The target was a hemerythrin HHE cation binding domain-containing protein from Alphaproteobacteria.

Target sequence: MRGGERLQSGSAWEGGSRPDGGISKIGDACRSCLEQAIRKFETNHGRILTACEELEGLADGLPALPTNGSHLRLARRMGALLRDVHAEEEREILPVFASALGEEAVRDSVATLTEEHRTDEAFADEVCEVLMEWIAGERHHDAATLGYMLRGLFDNLRRHTARERDQLIGPACRRLASG

Starting antibody Fv, with heavy (H:) and light (L:) chains each numbered sequentially: VH: QVQLQQSGAELVKPGASVKLSCKASGYDFTHYFMYWVKQRPGQGLEWIGEIYTKNGKTNFNEKFKSKATLTVDKSSSTAYMQLSSLTSEDSAVYYCTRMDAFDYWGQGTLVTVSA VL: DIQMTQSPASLSVSVGETVTITCRASENIDNDLAWYQQKQGKSPQLLVYAASNLADGVPSRFSGSGSGTQYSLKINSLQSEDFGSYYCQHEDDYILTFGGGTKLEIK

Backbone model:
Amino acid sequence: MRGGERLQSGSAWEGGSRPDGGISKIGDACRSCLEQAIRKFETNHGRILTACEELEGLADGLPALPTNGSHLRLARRMGALLRDVHAEEEREILPVFASALGEEAVRDSVATLTEEHRTDEAFADEVCEVLMEWIAGERHHDAATLGYMLRGLFDNLRRHTARERDQLIGPACRRLASG
Amino acid sequence: QVQLQQSGAELVKPGASVKLSCKASGYDFTHYFMYWVKQRPGQGLEWIGEIYTKNGKTNFNEKFKSKATLTVDKSSSTAYMQLSSLTSEDSAVYYCTRMDAFDYWGQGTLVTVSA
Amino acid sequence: DIQMTQSPASLSVSVGETVTITCRASENIDNDLAWYQQKQGKSPQLLVYAASNLADGVPSRFSGSGSGTQYSLKINSLQSEDFGSYYCQHEDDYILTFGGGTKLEIK
Repeated sequence: MRGGERLQSGSAWEGGSRPDGGISKIGDACRSCLEQAIRKFETNHGRILTACEELEGLADGLPALPTNGSHLRLARRMGALLRDVHAEEEREILPVFASALGEEAVRDSVATLTEEHRTDEAFADEVCEVLMEWIAGERHHDAATLGYMLRGLFDNLRRHTARERDQLIGPACRRLASG
Repeated sequence: QVQLQQSGAELVKPGASVKLSCKASGYDFTHYFMYWVKQRPGQGLEWIGEIYTKNGKTNFNEKFKSKATLTVDKSSSTAYMQLSSLTSEDSAVYYCTRMDAFDYWGQGTLVTVSA
Repeated sequence: DIQMTQSPASLSVSVGETVTITCRASENIDNDLAWYQQKQGKSPQLLVYAASNLADGVPSRFSGSGSGTQYSLKINSLQSEDFGSYYCQHEDDYILTFGGGTKLEIK
């Protein structure tokens, strides 16, 4: 965890299961569940966006590597960060939003966002493998190529978090305000 | 519901070997480092080593390089630590842990080395 | 390798008191430091990461601070459930290091 942050443990025992499938009746226990889900979502976005700032700094400094070790932490932990965040979203956060906003209304958004989770995880693995080779001195790619890959990754992650905010957090906040 | 479930307590003789297991569930096992930590009775935490579950690559605390062997079985989502040439100094609780976005620890396995 | 020196080794305190535990690194670790709590007979649990960020669910009476080579964990208004052992931890390249621990006991 050199120069970086160890990511939090957060075993969320609160599931997003509302099996009745009804539109949330905001103003009871369901309001509390949605507010908690929004906070978890925003916390996870903060973690991802911080990593994006570190990826951008790394790309900007190539071929030099950071003196604080952030490049090593990114290479070792970025894939795990994404998988932990995405798993919590899929298991505990997205179901709460689907219950609150209506399953049919968010079905396509949830499906698209979940597919993007897999794509971003796979791309992160690829980028991190090249970065590990670079760190080890096995520089089969030039700095421009690695920089392009790093920028592709943080651009995708920023776009993804913005889409989650626009398609889920925003509507949920408006639902809480009206309801 | 990420869980790390460790094997049961071991009572072993000096000079023997023991193989401890750590079964992971609730996540995709192959994308994470697994760490092993030793704690002797009434004493602190000591890092033993790590294994990257995707490719089996390991790094060790120098103190444990000749003592511990780390492996994984991807098909059963299980990490293993073998301790060799056991002495009374190896009597301890051993933890597996995953330290990423969220911090998960196994419940610990007590190893007692007794003549 | 980086060495982590933790003090005090043990501390007897009463419920309601404020305690501070310190951790010194042998070189600058740039806030890459975590604090763990271990209650008797239980696995360690993360309290603080990146020197000052509380893990999810950790009460606000806990706080971490420090920079460079000097770090502290502070517990305001100690509660009965806070007794146990505390460890600082740093990871640098392929090396993970724990402090020696601080045992916090009821006076």

All structures, and all verdicts on whether a mutation helped, hurt or left binding unchanged, came from computation rather than measurement.

The first variant carried H:F102→L in CDR-H3. The phenylalanine lay against target D84 and hydrogen-bonded to it through the backbone (target residues carry no prefix). The mutation was predicted to diminish binding severely, and no reliable complex emerged. Leucine is also hydrophobic, so the size or flatness of the ring probably mattered.

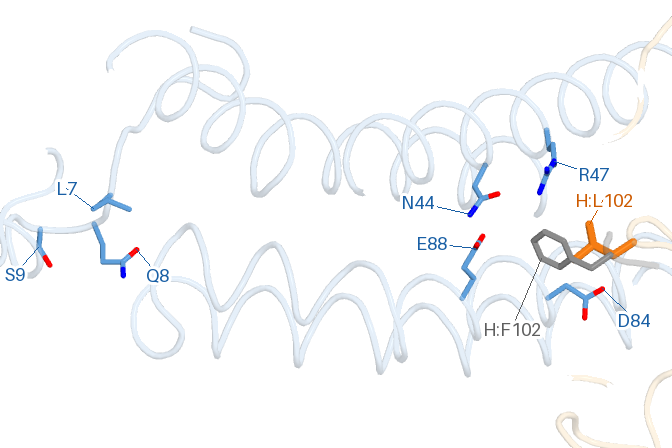
H:F102→L is shown near R47, D84 and E88, with the old side chain gray, the new one orange and target residues blue. These views use one predicted model apiece and draw its polar contacts as dashes; the text counts only contacts that most of the models share.

H:T53→P altered a CDR-H2 residue with no lasting target contact. This variant was superior by the score and became the parent sequence, the basis for further mutations. Proline made no contact either, but the antibody shifted: H:D100 gained a salt bridge to R77, while H:A101 left L81. Proline restricts the backbone and may have steadied a useful loop shape.

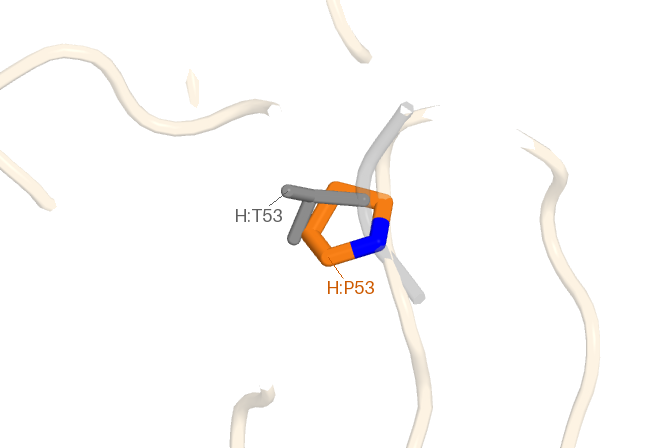
H:T53→P is shown with no target residue near enough to draw.

H:G26→S and H:F33→Y came together in CDR-H1, where the glycine grazed R91 and the phenylalanine rested on R76. The pair was predicted to boost binding, and both were kept. H:S26 formed a backbone hydrogen bond to R91, and H:Y33 added a hydrogen bond to R76 while preserving the packing. Tyrosine suits arginine by offering both a ring and a hydroxyl, though either mutation could have supplied the gain.

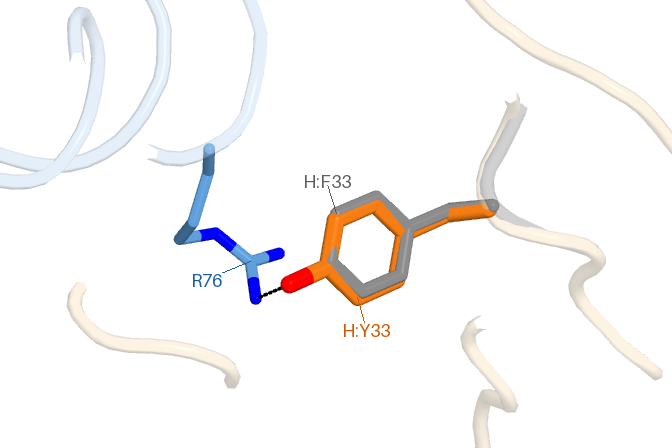
H:F33→Y is shown beside R76.

The next variant combined H:N59→W in CDR-H2 with L:E91→Y in CDR-L3. The asparagine only brushed R76, whereas the glutamate formed salt bridges with both R76 and R77. By the score, the result was far inferior. The antibody bound in a different orientation, with H:W59 against M132 and A136 and L:Y91 merely skimming R73, R76 and R77. Losing the acid between two arginines was a plausible cause, although the bulky tryptophan may also have redirected the antibody.

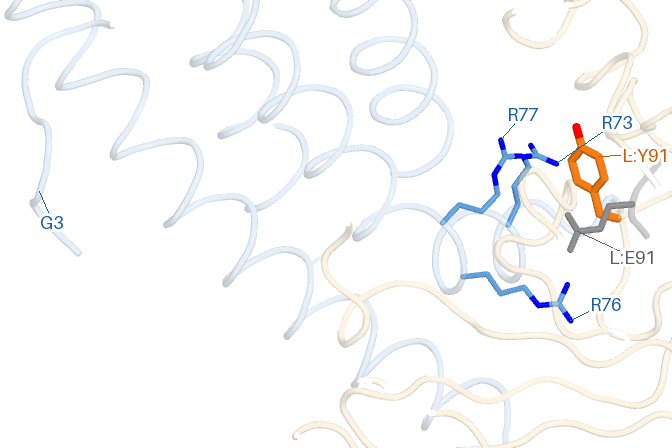
L:E91→Y is shown with R73, R76 and R77.

H:D28→R, L:D32→E and L:D93→N replaced three aspartates. H:D28 formed a salt bridge with R83, L:D32 had no stable partner, and L:D93 lightly touched L72. Predicted binding diminished, so the parent sequence stood. L:E32 gained a salt bridge to R73 and L:N93 settled on L72, but H:R28 placed a positive charge beside R83, and backbone-mediated hydrogen bonds to R91 and D84 disappeared. Repulsion from R83 may have outweighed the new contacts.

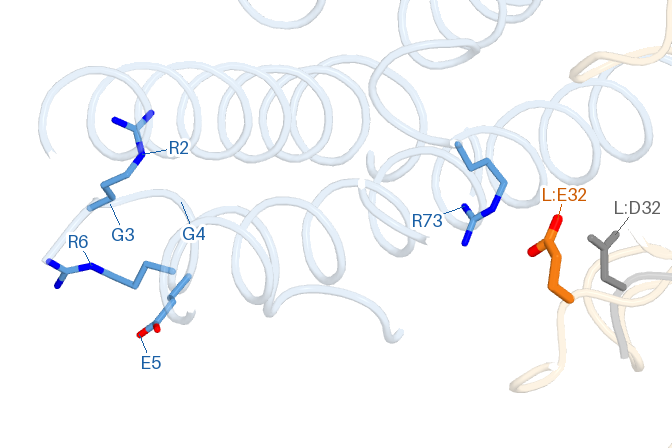
L:D32→E is shown near R73 and the target's N-terminal residues.

H:Y32→N changed a CDR-H1 tyrosine that covered A80, R83 and D84 and hydrogen-bonded to D84, including its backbone. This variant was far inferior by the score and yielded no dependable docking. Asparagine can form hydrogen bonds, but it was probably too short to span this stretch of helix.

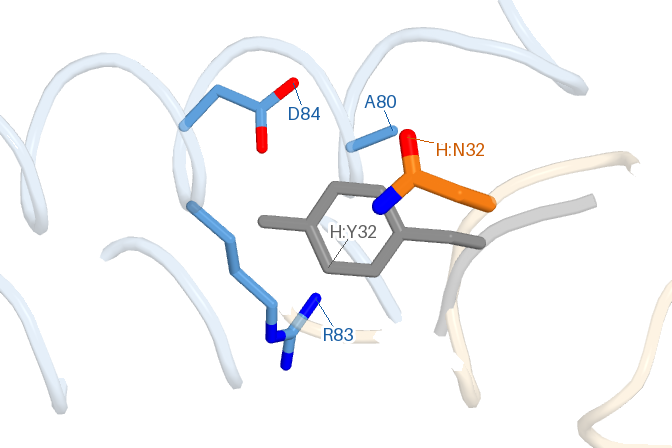
H:Y32→N is shown with A80, R83 and D84.

H:S26→Q replaced the serine whose backbone bonded to R91. Predicted binding was essentially unchanged, and serine stayed. The antibody shifted and glutamine found no stable partner, suggesting that the R91 bond contributed little.

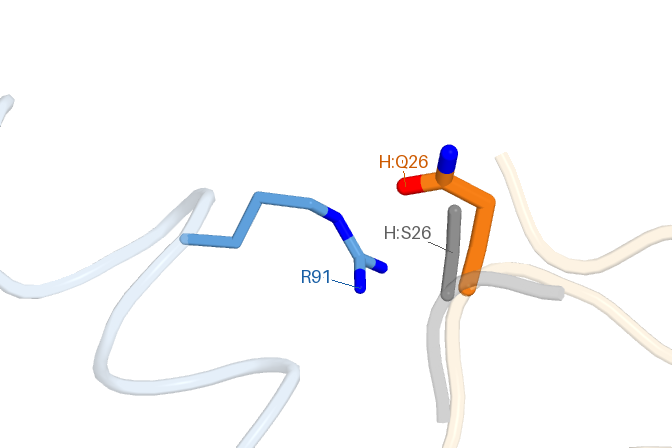
H:S26→Q is shown near R91.

H:S26→Q then appeared with H:Y32→D, altering the residues that contacted R91 and the A80, R83 and D84 patch, respectively. The combination was predicted to diminish binding sharply. H:Q26 again lacked a partner, H:D32 touched only A80, and hydrogen bonds from H:Y33 to R76 and H:A101 to D84 were lost. Since the glutamine alone had been neutral, the aspartate was the likely cause: it removed the ring and put an acid near D84.

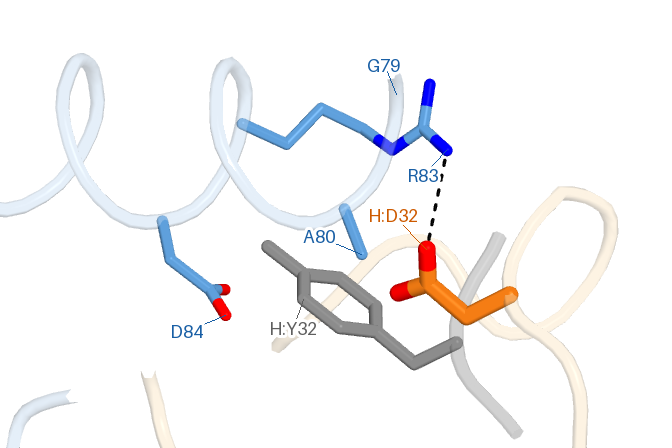
H:Y32→D is shown with G79, A80, R83 and D84.

L:D93→W changed the CDR-L3 aspartate that made only glancing contact with L72. The variant proved superior by the score and became the parent sequence. Tryptophan spread over G69, H71 and L72, where a target loop meets a helix. As the antibody shifted, L:D30 hydrogen-bonded to N68, L:D32 and L:E91 packed against R73, and H:S26 gave up its R91 bond. The broad indole ring probably buried surface that a small, charged side chain could not.

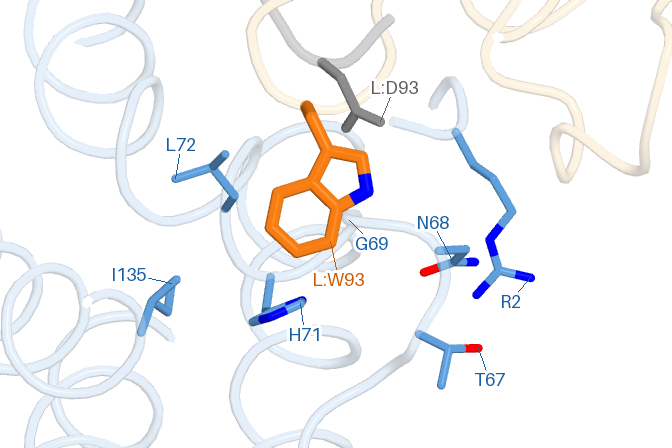
L:D93→W is shown with N68, G69, H71, L72 and I135.

H:Y33→S, H:D100→N and L:Y94→F were introduced together. H:Y33 packed against and hydrogen-bonded to R76, and L:Y94 lay on L72 and R76. H:D100 paired with R77 and touched A80, though it sat near the like-charged D84. A large fall in binding was predicted. Serine scarcely reached R76, asparagine retained only A80, and phenylalanine made no lasting contact. A new salt bridge from H:K54 to E129 apparently could not offset the weaker hold on R76 and R77, although no single mutation could be blamed.

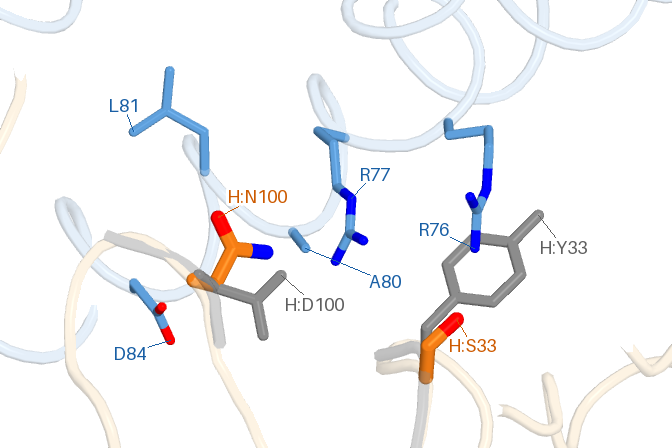
H:D100→N and H:Y33→S are shown with R76, R77, A80, L81 and D84.

Another variant joined H:H31→F, H:F102→L and L:W93→A. The histidine lay against R83 and hydrogen-bonded to it, H:F102 now contacted E88 as well as D84, and the tryptophan covered G69, H71 and L72. The score placed this variant far below the parent sequence. H:F31 touched R83 and D125 without the hydrogen bond, H:L102 kept only its packing on D84, and L:A93 reached only L72. The loss of two large rings fitted the earlier single mutations at those positions, but the effect of H:F31 could not be separated.

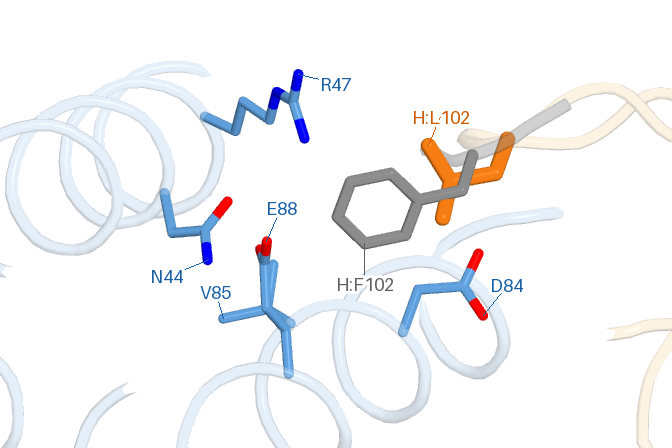
H:F102→L is shown with N44, R47, D84, V85 and E88.

H:D100→E and L:D32→S altered two aspartates, which by now formed salt bridges with R77 and R73, respectively. The variant was about equal by the score and was not adopted. Glutamate kept the R77 bridge and added packing against it, whereas serine lost R73, and the hydrogen bonds of H:H31 and H:Y33 disappeared. Either the changes offset each other or these particular contacts mattered little.

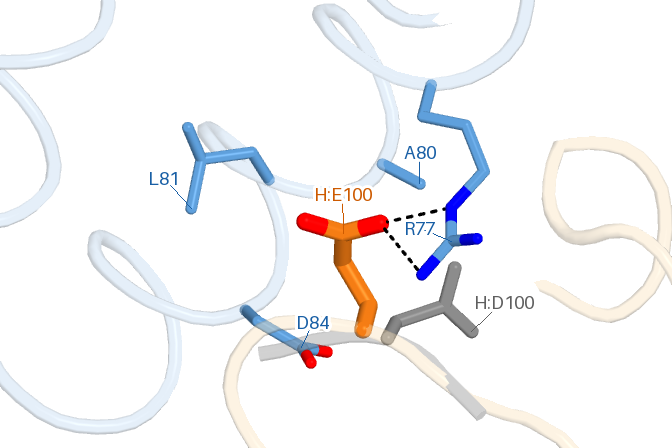
H:D100→E is shown with R77, A80, L81 and D84.

H:Y32→V returned to the tyrosine spanning A80, R83 and D84. It was predicted to diminish binding greatly. Valine reached only A80, and the displaced antibody lost hydrogen bonds to R83 and R76 and the H:D100 salt bridge to R77. Polar, acidic and hydrophobic replacements had now all fared badly. All were small, which pointed to a need for tyrosine's reach, perhaps together with its hydroxyl.

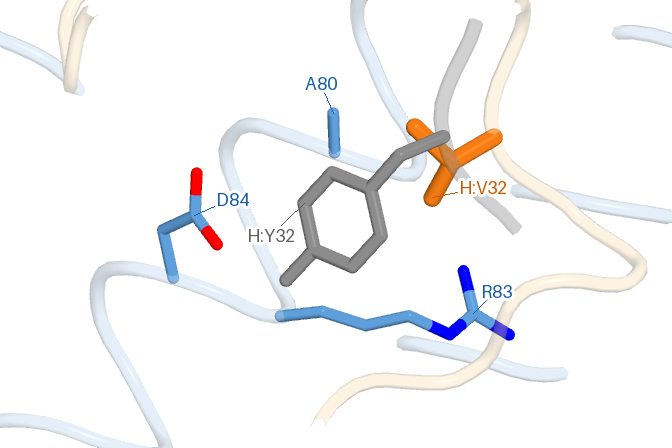
H:Y32→V is shown with A80, R83 and D84.

H:E50→R, H:F102→L and L:N53→V made up the next variant. The CDR-H2 glutamate formed a salt bridge with R76, the phenylalanine contacted D84 and E88, and the CDR-L2 asparagine had no regular partner. The outcome was far inferior by the score, and the complex could not be modelled with confidence. Arginine would be expected to repel R76, but H:F102→L had been damaging alone and might have explained the whole loss.

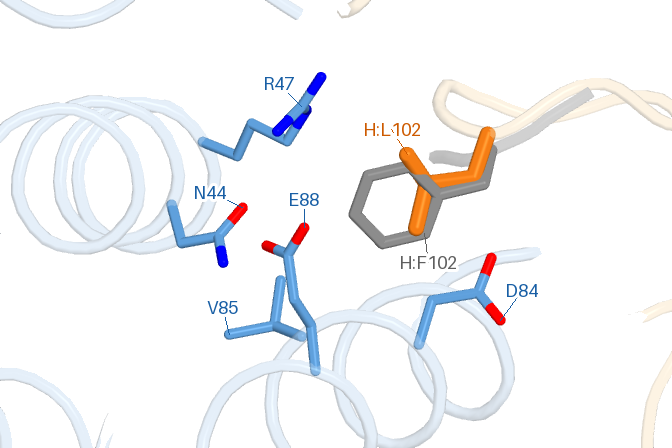
H:F102→L is overlaid on the parent sequence's complex, near R47, D84 and E88.

H:M99→D changed a CDR-H3 residue that hydrogen-bonded to R77 through its backbone. Predicted binding diminished drastically, and no trustworthy binding mode was found. That backbone contact did not explain the result, since aspartate could also have made it. Methionine may have supported the loop's shape in a way that a short, charged side chain could not.

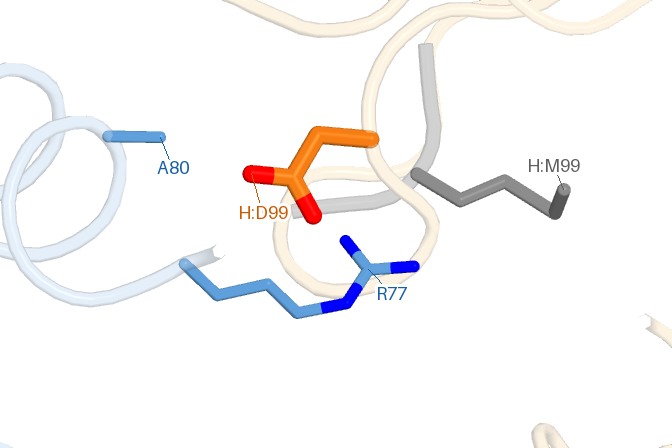
H:M99→D is overlaid on the parent sequence's complex, near R77 and A80.

H:H31→L was paired with H:G56→D. The histidine provided packing and a hydrogen bond at R83, while the CDR-H2 glycine had no consistent target contact. This pair was inferior by the score. Leucine kept the packing without the bond, H:D56 remained unengaged, and H:Y32 lost its bond to the D84 backbone. As with phenylalanine at position 31, a nonpolar side chain may have served R83 less well, though neither was tested alone.

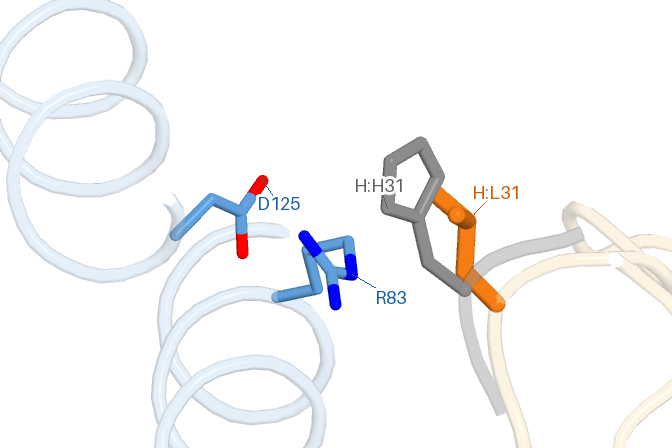
H:H31→L is shown with R83 and D125.

H:S26→G, H:G56→D and L:A55→E were then combined. The serine by now only grazed R91, and neither the glycine nor the CDR-L2 alanine had a stable partner. Together they were predicted to boost binding, and all three were kept. H:G26 still grazed R91, H:D56 made no lasting contact, and L:E55 just reached R47. Nearby, H:A101 packed onto A80 and L81, H:Y35 switched its hydrogen bond from R77 to R76, and the bonds from H:M99 to R77 and H:Y32 to the D84 backbone were lost. Added negative charge may have suited this arginine-rich surface, but the contacts did not clearly explain the gain.

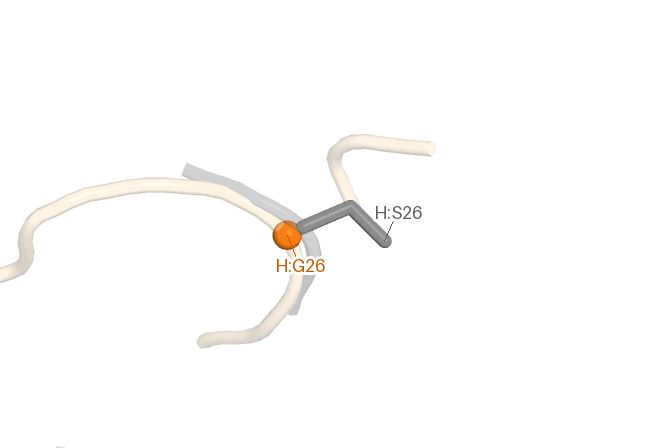
H:S26→G is shown with no target residue near enough to draw.

That variant was the best overall, far superior to the starting antibody by the score and with a confidently predicted interface. It carried H:F33→Y, H:T53→P, H:G56→D, L:A55→E and L:D93→W, with H:G26 restored.

Final sequence: VH: QVQLQQSGAELVKPGASVKLSCKASGYDFTHYYMYWVKQRPGQGLEWIGEIYPKNDKTNFNEKFKSKATLTVDKSSSTAYMQLSSLTSEDSAVYYCTRMDAFDYWGQGTLVTVSA VL: DIQMTQSPASLSVSVGETVTITCRASENIDNDLAWYQQKQGKSPQLLVYAASNLEDGVPSRFSGSGSGTQYSLKINSLQSEDFGSYYCQHEDWYILTFGGGTKLEIK

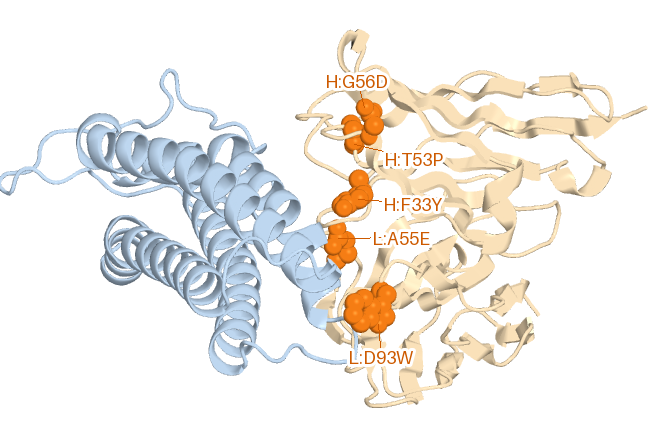
The final complex is shown with the target pale blue, the antibody pale orange and side chains that differ from the start as orange spheres.

Overall, the predictions favored aromatic rings laid along the target's helical face, with acids meeting its arginines. Around D84, they favored tyrosine at H:32, phenylalanine at H:102 and the salt bridge from H:R98. At the other end, tryptophan at L:93 best covered G69, H71 and L72. Between them, R73, R76 and R77 paired with L:D32, H:E50 and L:E91, while H:Y33, H:Y35 and L:Y94 surrounded R76. Histidine at H:31 appeared to suit R83, and proline at H:53 helped without touching the target. H:26 was tolerant, and glutamate appeared acceptable at H:100.

The predictions argued most clearly against shrinking H:Y32 or H:F102 and against replacing H:M99 with aspartate. Less directly, because those mutations came in groups, they disfavored removing the acid at L:91, weakening several contacts around R76 and R77 at once, or placing positive charge opposite R76 or R83.